# Designing a minibinder against a DUF4276 family protein

The target is a DUF4276 family protein from a Verrucomicrobiota bacterium.

Target sequence: MSLFVECKPDETLAFALGVPRNDIEHANDIGRVCKQLSKRENTIGMVDEDPGSAKPPYFNSFKEQSREHGIRVLLDSQKNNRMIVLSPRLEEWLVQTTKSAGLRMTEHGFNGENGSRLHAEINHRLGSLQRLVEGLLAAQSPRLLRLKLLLTKR

Starting binder sequence: DEDDEDDEGLSEEERAEKRARLNGRLVREAMARIARVLPRNARQGSRSLFEVAAGGPNRDSPRHLRKLERLFARLDPSDAAFLRAMLRRIRARQ

Folding the sequences together gives this model.
Amino acid sequence: MSLFVECKPDETLAFALGVPRNDIEHANDIGRVCKQLSKRENTIGMVDEDPGSAKPPYFNSFKEQSREHGIRVLLDSQKNNRMIVLSPRLEEWLVQTTKSAGLRMTEHGFNGENGSRLHAEINHRLGSLQRLVEGLLAAQSPRLLRLKLLLTKR
Amino acid sequence: DEDDEDDEGLSEEERAEKRARLNGRLVREAMARIARVLPRNARQGSRSLFEVAAGGPNRDSPRHLRKLERLFARLDPSDAAFLRAMLRRIRARQ
Repeated sequence: MSLFVECKPDETLAFALGVPRNDIEHANDIGRVCKQLSKRENTIGMVDEDPGSAKPPYFNSFKEQSREHGIRVLLDSQKNNRMIVLSPRLEEWLVQTTKSAGLRMTEHGFNGENGSRLHAEINHRLGSLQRLVEGLLAAQSPRLLRLKLLLTKR
Repeated sequence: DEDDEDDEGLSEEERAEKRARLNGRLVREAMARIARVLPRNARQGSRSLFEVAAGGPNRDSPRHLRKLERLFARLDPSDAAFLRAMLRRIRARQ
């Protein structure tokens, strides 16, 4: 089952959670994620909420099913496609998730715990992201485990 | 630094958050010991080995466990014993 993601950090996160790399398709942006899902059924996308940004037209076909742990789950019931939305964006979601698990991002290879600065650098810290996910799994973070469930089961 | 809370009356979400905070504390204590007893160039890999063993999807893989045992064999016995105890405590709460 294919999972369409926006960028390399999203791919790294999904892989670290146990999604087979062959199942992860890197679509580059939300527009391309939506384009791929609009042609498919029973398929999953993962994107940032990125409040205030315009959404592609197909995004309007989704209805919110749940919102917990900073994760919105949206469903297009006609195609049975799901969109997993990280709120407000991947980097800030990671900061919040790490803090709630009692861990420190600086102990996993990041220079700080500021989401805005992390946004600028995350593409060249993919190894650190892998290690952070390992730490969050060691802690059994409920926020991370929810994401893992959404991406690896159904 | 909160004392352990009585689980009576907590929702499942609250229990899961409490377990994560406790395990996070144990993980950080283990990472601090690794940083104190290993040279800088060995710290990152050893931390990753420990964290995967604590909760990773391949934590019971024979290859991973052999690497972890090689790490413990390099340490003074008291440090290895501490890390083994921390690993047991973390895994027991899962």

All structures and binding effects here come from computation, not measurement.

## Trial 1

**Problem.** Do the binder replacements G24M and R28K improve predicted binding over the starting design, our initial template?

**Solution.** No, predicted binding is far worse, and no reliable pose emerges. In the template's helix 1, Gly24 grazes the target's Ala101, Gly102, Leu103 and Ala139, while Arg28 forms a salt bridge with target Glu107. Lysine keeps the positive charge, so crowding by methionine is the likelier cause. The template stays.

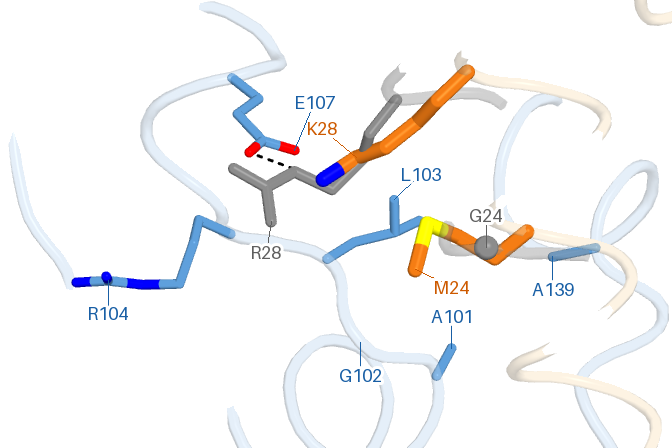
R28K and G24M near target Gly102, Leu103 and Glu107, with old side chains gray, new ones orange and target residues blue. Each close-up shows one of several predicted models, with close polar atoms joined by dashes; only those that persist from model to model count as bonds in the text.

## Trial 2

**Problem.** Are R28I and E51D likely to harm binding?

**Solution.** Yes, the prediction is far worse, with no dependable placement of the binder. Isoleucine cannot make Arg28's salt bridge. On helix 2, Glu51 hydrogen-bonds to target His108, which the shorter aspartate may not reach. Either loss could matter, and neither replacement is kept.

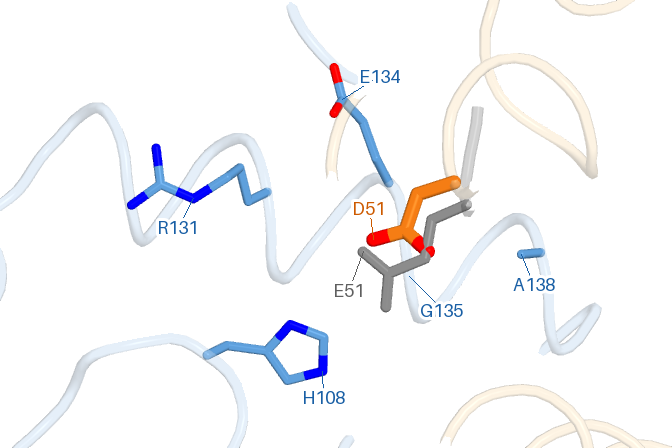
E51D beside target His108, Glu134 and Gly135.

## Trial 3

**Problem.** Should we expect A54F and P57L to leave binding intact, or change it?

**Solution.** Expect a change for the worse. Phe54 rests on target Ala138, as alanine did, and loop residue 57 goes from brushing target Leu137 to lying against Ala138. The pose shifts: new contacts form, but binder Gln44 and Ser48 lose their hydrogen bonds to target Arg131 and Glu134. The added bulk may displace helix 2. The template stays.

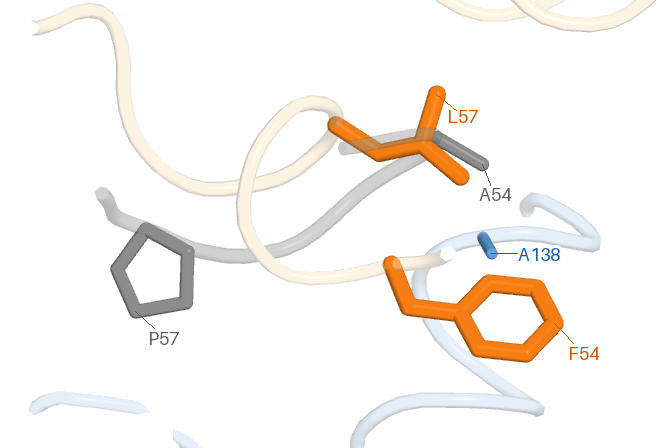
A54F and P57L at target Ala138, with the old binder laid onto the new pose.

## Trial 4

**Problem.** Does the variant with E17Q and R28K represent an improvement in predicted binding?

**Solution.** No, it is a regression. Gln17 in helix 1 keeps glutamate's contact with target Pro142. Lys28 preserves the Glu107 salt bridge and adds a hydrogen bond to the target's Gly102 backbone, but no longer lies against target Arg104, and binder Val27 loses target Leu103. The pair is dropped, though the surviving pose points further toward G24M as the trouble in trial 1.

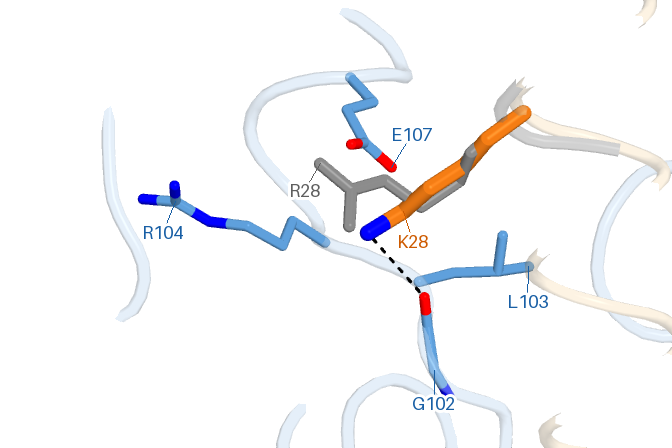
R28K among target Gly102, Leu103, Arg104 and Glu107.

## Trial 5

**Problem.** Do E17D and A20I make the binder bind better in the model?

**Solution.** No, it fares far worse and finds no convincing pose. Binder Glu17 leans on target Pro142, while Ala20 lightly touches target Ala101 and the stretch from Ala139 to Pro142. Branched isoleucine may not fit there, and aspartate both reaches less far and suits a helix less well. Neither is kept.

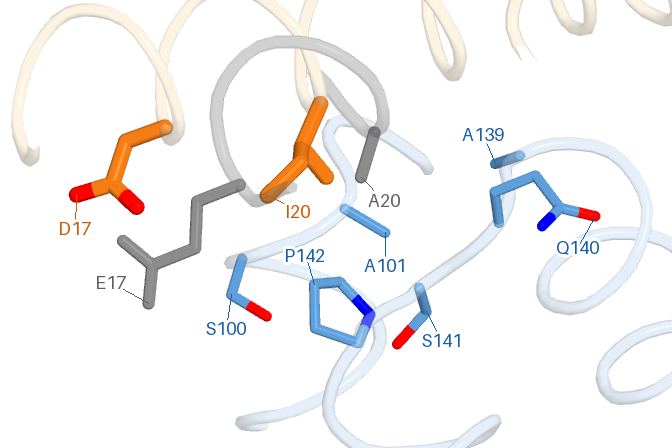
A20I and E17D near target Ala101, Gln140 and Pro142.

## Trial 6

**Problem.** Are G24W, R28Q and G55V likely to be harmful to binding?

**Solution.** Yes, likely very harmful, and the pose becomes uncertain. Tryptophan replaces a glycine close to the target, and glutamine removes the charge paired with target Glu107. Valine adds bulk where the binder's loop skims target Leu137, Ala138 and Gln140. Any of these could be responsible, and the template stays.

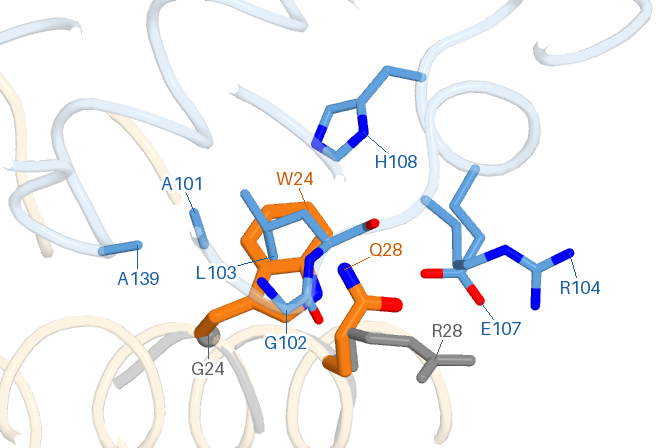
G24W and R28Q near target Leu103 and Glu107, with the variant laid onto the template's pose.

## Trial 7

**Problem.** Should we expect G55A, I90V and Q94A to preserve binding or alter it?

**Solution.** They alter it, with predicted binding getting worse. Ala55 makes firmer contact with target Leu137 than glycine did. Residue 90 in helix 4 still just grazes target Ala138, and terminal residue 94 still touches target Gln140. These contacts do not explain the decline. All three replacements are dropped.

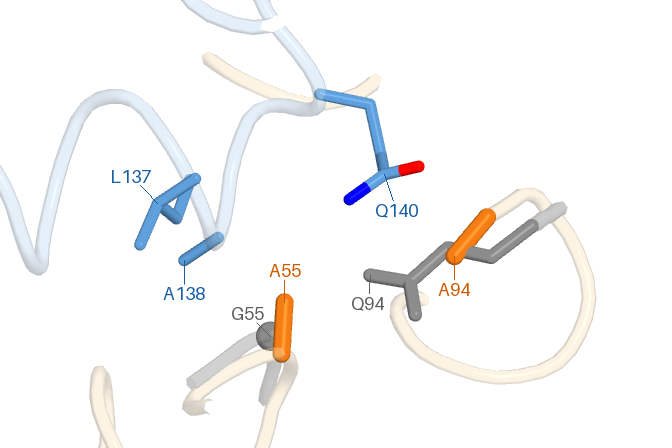
G55A and Q94A beside target Leu137, Ala138 and Gln140.

## Trial 8

**Problem.** Is the variant with A16L and A54P an improvement in modelled binding?

**Solution.** No, it is a large regression without a trustworthy pose. The binder's Ala16 and Ala54 sit against target Pro142 and Ala138, respectively. Leucine may be too large, while proline lacks a backbone NH and could distort the end of helix 2. The template stays.

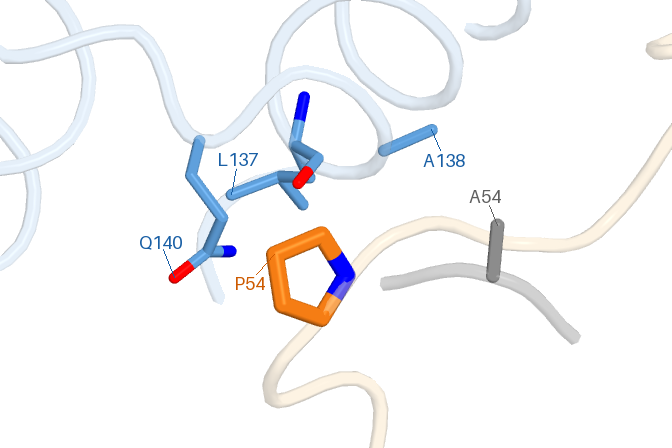
A54P near target Leu137 and Ala138, with the variant laid onto the template's pose.

## Trial 9

**Problem.** Do N23L and N41S strengthen predicted binding?

**Solution.** Yes, it goes up. In helix 1, Asn23 touched target Ala139, and Leu23 extends that contact to Gln140. Residue 41 in helix 2 has no lasting target contact in either form. Elsewhere, binder Ser48 settles against target Arg131 and Glu51 leaves target Ala138. Leucine's nonpolar surface and preference for helices plausibly explain the gain, though it is not tested alone. This variant becomes the template.

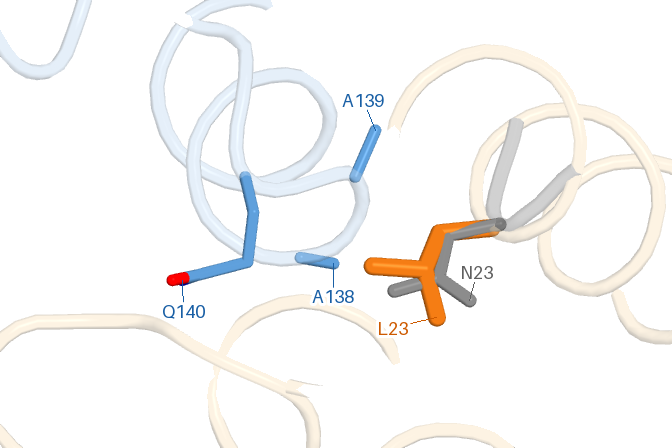
N23L against target Ala138, Ala139 and Gln140.

## Trial 10

**Problem.** Are S48N and I90V likely to hurt binding?

**Solution.** Yes, the prediction is far worse, with no reliable pose. Binder Ser48 lies against target Arg131 and hydrogen-bonds to Glu134, and the larger asparagine may crowd that spot. Ile90 only brushes target Ala138, and I90V allowed a pose in trial 7, so S48N is the stronger suspect. Neither is kept.

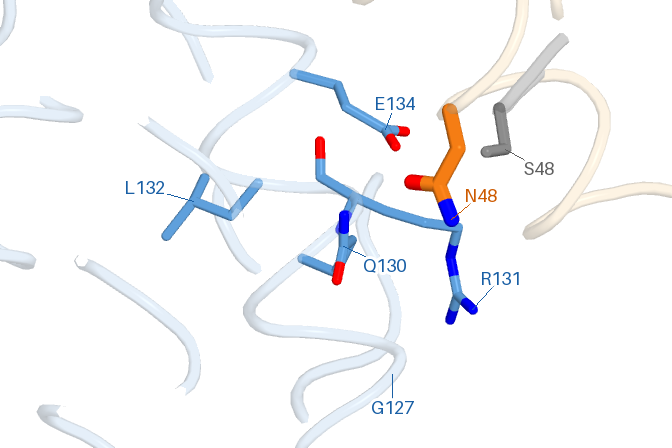
S48N near target Arg131 and Glu134, with the variant laid onto the template's pose.

## Trial 11

**Problem.** Should we expect G45V, F50L and E51R to leave binding as it is, or change it?

**Solution.** Expect a change for the better. Glu51 hydrogen-bonded to target His108 but sat near the like-charged Glu134. Arg51 gives up that bond and forms a salt bridge with Glu134, plausibly turning repulsion into attraction. Leu50 reaches target Gly135, where phenylalanine had no steady contact, and residue 45 still makes none.

Binder Arg47 and Ala54 gain contacts with target Arg131 and Glu134, respectively, while Ser48 loses its contacts with both, so its hydrogen bond appears dispensable. The three helix 2 replacements share the credit and enter the template.

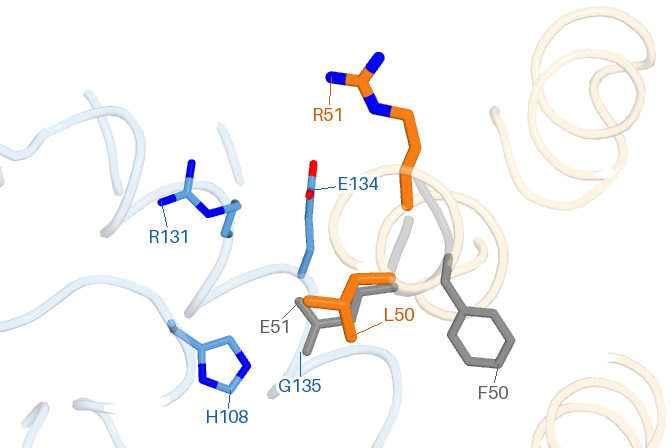
E51R and F50L beside target His108, Glu134 and Gly135.

## Trial 12

**Problem.** Does the variant with R28N and L50N represent better predicted binding?

**Solution.** No, it is far worse and cannot be placed with confidence. Short, neutral asparagine cannot reproduce Arg28's salt bridge with target Glu107 and probably covers less of Gly102 to Arg104. At position 50, it puts a polar group where leucine met target Gly135. The template stays.

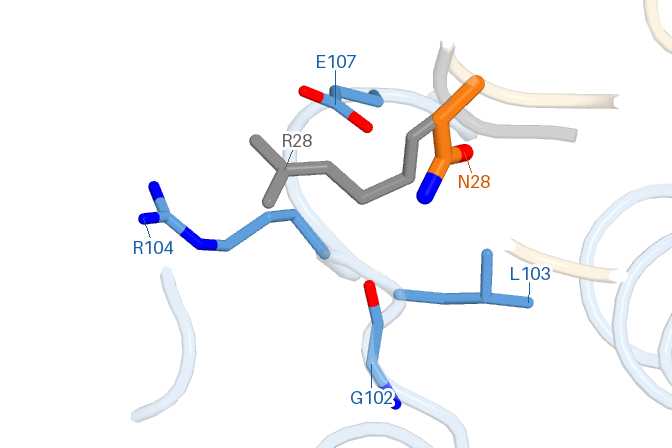
R28N near target Leu103, Arg104 and Glu107, with the variant laid onto the template's pose.

## Trial 13

**Problem.** Do R21H and L23V make the modelled binder hold the target better?

**Solution.** No, it does far worse, leaving no credible pose. Binder Arg21 in helix 1 only skims target Ser100, whereas Leu23 rests on target Ala139 and Gln140. Valine is shorter and less favorable in a helix, so it may undo that fit, though histidine could contribute. Both are dropped.

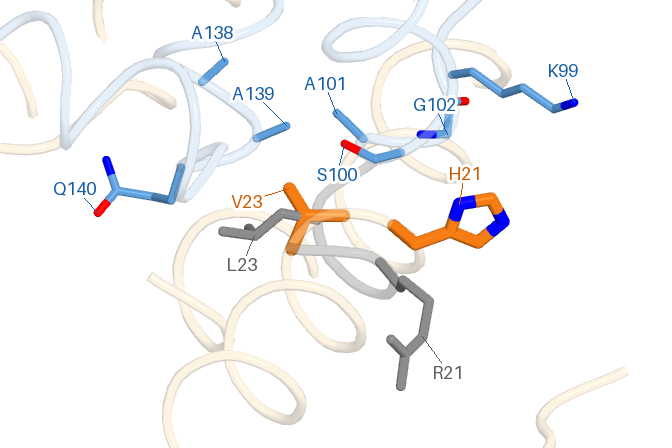
R21H and L23V near target Ser100, Ala139 and Gln140.

## Trial 14

**Problem.** Are R28Q, L50P and R51I likely to damage binding?

**Solution.** Yes, the predicted damage is large, and no clear pose remains. The binder loses the charges that pair Arg28 with target Glu107 and Arg51 with target Glu134. Proline also replaces the leucine against target Gly135 and may kink helix 2. These effects cannot be separated, and the template stays.

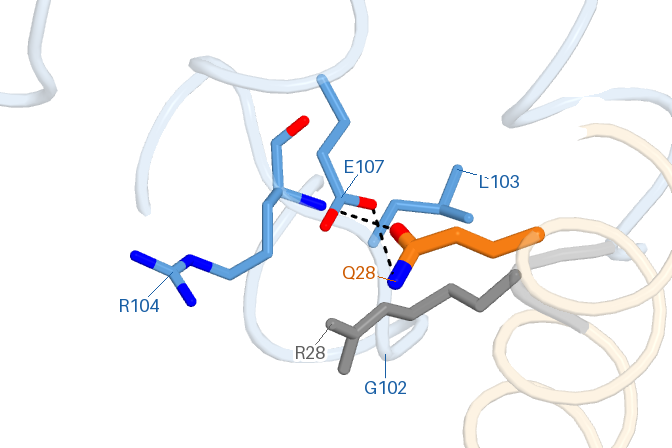
R28Q beside target Leu103, Arg104 and Glu107.

## Trial 15

**Problem.** Should we expect M31L and V37L to maintain binding or shift it?

**Solution.** They shift it, and predicted binding improves. Met31 in helix 1 only grazed target Glu107, but Leu31 lies against target His108, and binder Arg28 adds close contact with Glu107. Loop residue 37 has no steady target contact before or after. Leucine fitting against the histidine ring is a reasonable explanation, although V37L may help indirectly. Both join the template.

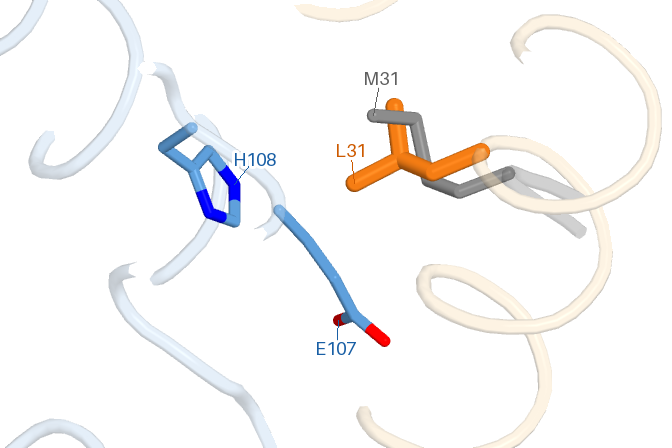
M31L beside target Glu107 and His108.

## Trial 16

**Problem.** Is the variant with R19T and V27Y an advance in predicted binding?

**Solution.** No, it is a large regression. In helix 1, Thr19 loses arginine's hydrogen bond to target Gln140. Tyr27 keeps valine's contact with target Leu103 but trades Ala138 for Gly135. Binder Leu50 gains target Glu134, yet Leu31 leaves target His108, and Gln94 loses its hold on target Ala138 and Gln140. The bulky ring may pry neighboring contacts apart. The template stays.

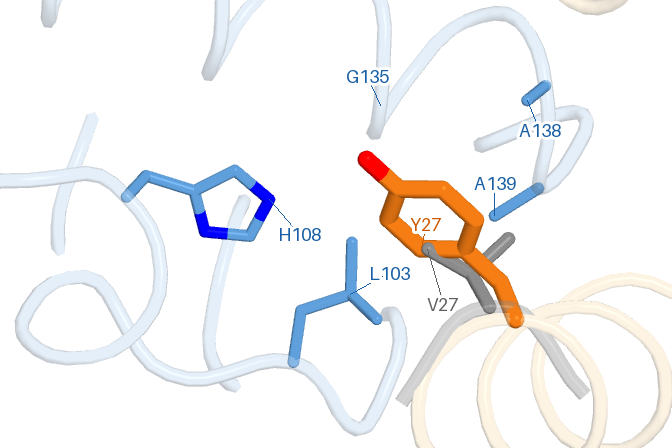
V27Y among target Leu103, Gly135 and Ala138.

## Trial 17

**Problem.** Do R21H, L23R and Q94W improve computed binding?

**Solution.** No, it gets worse. His21 gains hydrogen bonds to the target backbone at Ser100 and Gly102, and Arg23 keeps leucine's contacts with target Ala139 and Gln140. However, Trp94 loses glutamine's hydrogen bonds to target Ala138 and Gln140, and binder Leu31 leaves target His108. These losses may outweigh the gains, and the template stays. Since His21 permits a pose here, L23V looks the likelier cause in trial 13.

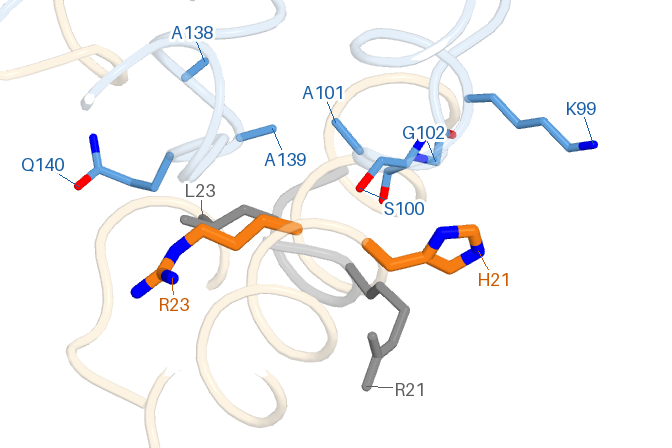
L23R and R21H near target Ser100, Gly102, Ala139 and Gln140.

## The final design

The best design comes from trial 15 and carries N23L, M31L, V37L, N41S, G45V, F50L and E51R. Its modelled interface is confident, and it is predicted to bind far better than the start.

Final binder sequence: DEDDEDDEGLSEEERAEKRARLLGRLVREALARIARLLPRSARQVSRSLLRVAAGGPNRDSPRHLRKLERLFARLDPSDAAFLRAMLRRIRARQ

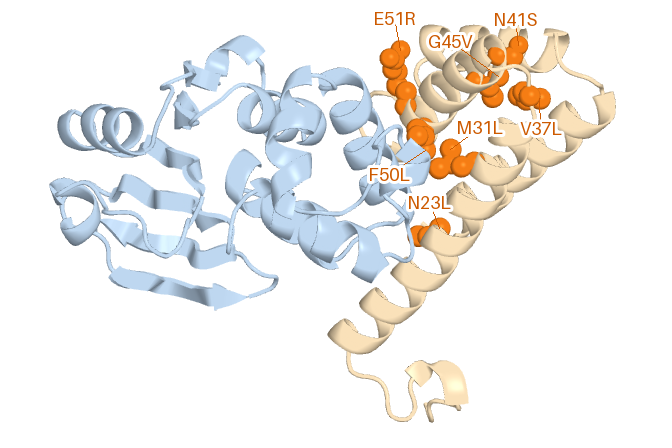
The whole final complex, with the target pale blue, the binder pale orange and side chains that differ from the start as orange spheres.

## What this target wants from a binder

The predictions favor medium-sized nonpolar side chains along helix 1: Leu23 on target Ala139 and Gln140, Val27 on Leu103 and Ala138, and Leu31 on His108. They also favor binder Arg28 paired with target Glu107, Arg19 hydrogen-bonded to target Gln140, and Gln94 bonded to target Ala138 and Gln140.

On helix 2, they favor Leu50, which ends up against target Arg131, and a small Ala54 against target Glu134 and Leu137. Arg51 is favored as part of its trio, although its salt bridge with target Glu134 is not a steady feature of the final model.

They argue against added bulk at binder positions 20, 24, 27 and 54, neutral residues at 28, and proline in helix 2. Because every trial combines replacements, each of these preferences remains an inference.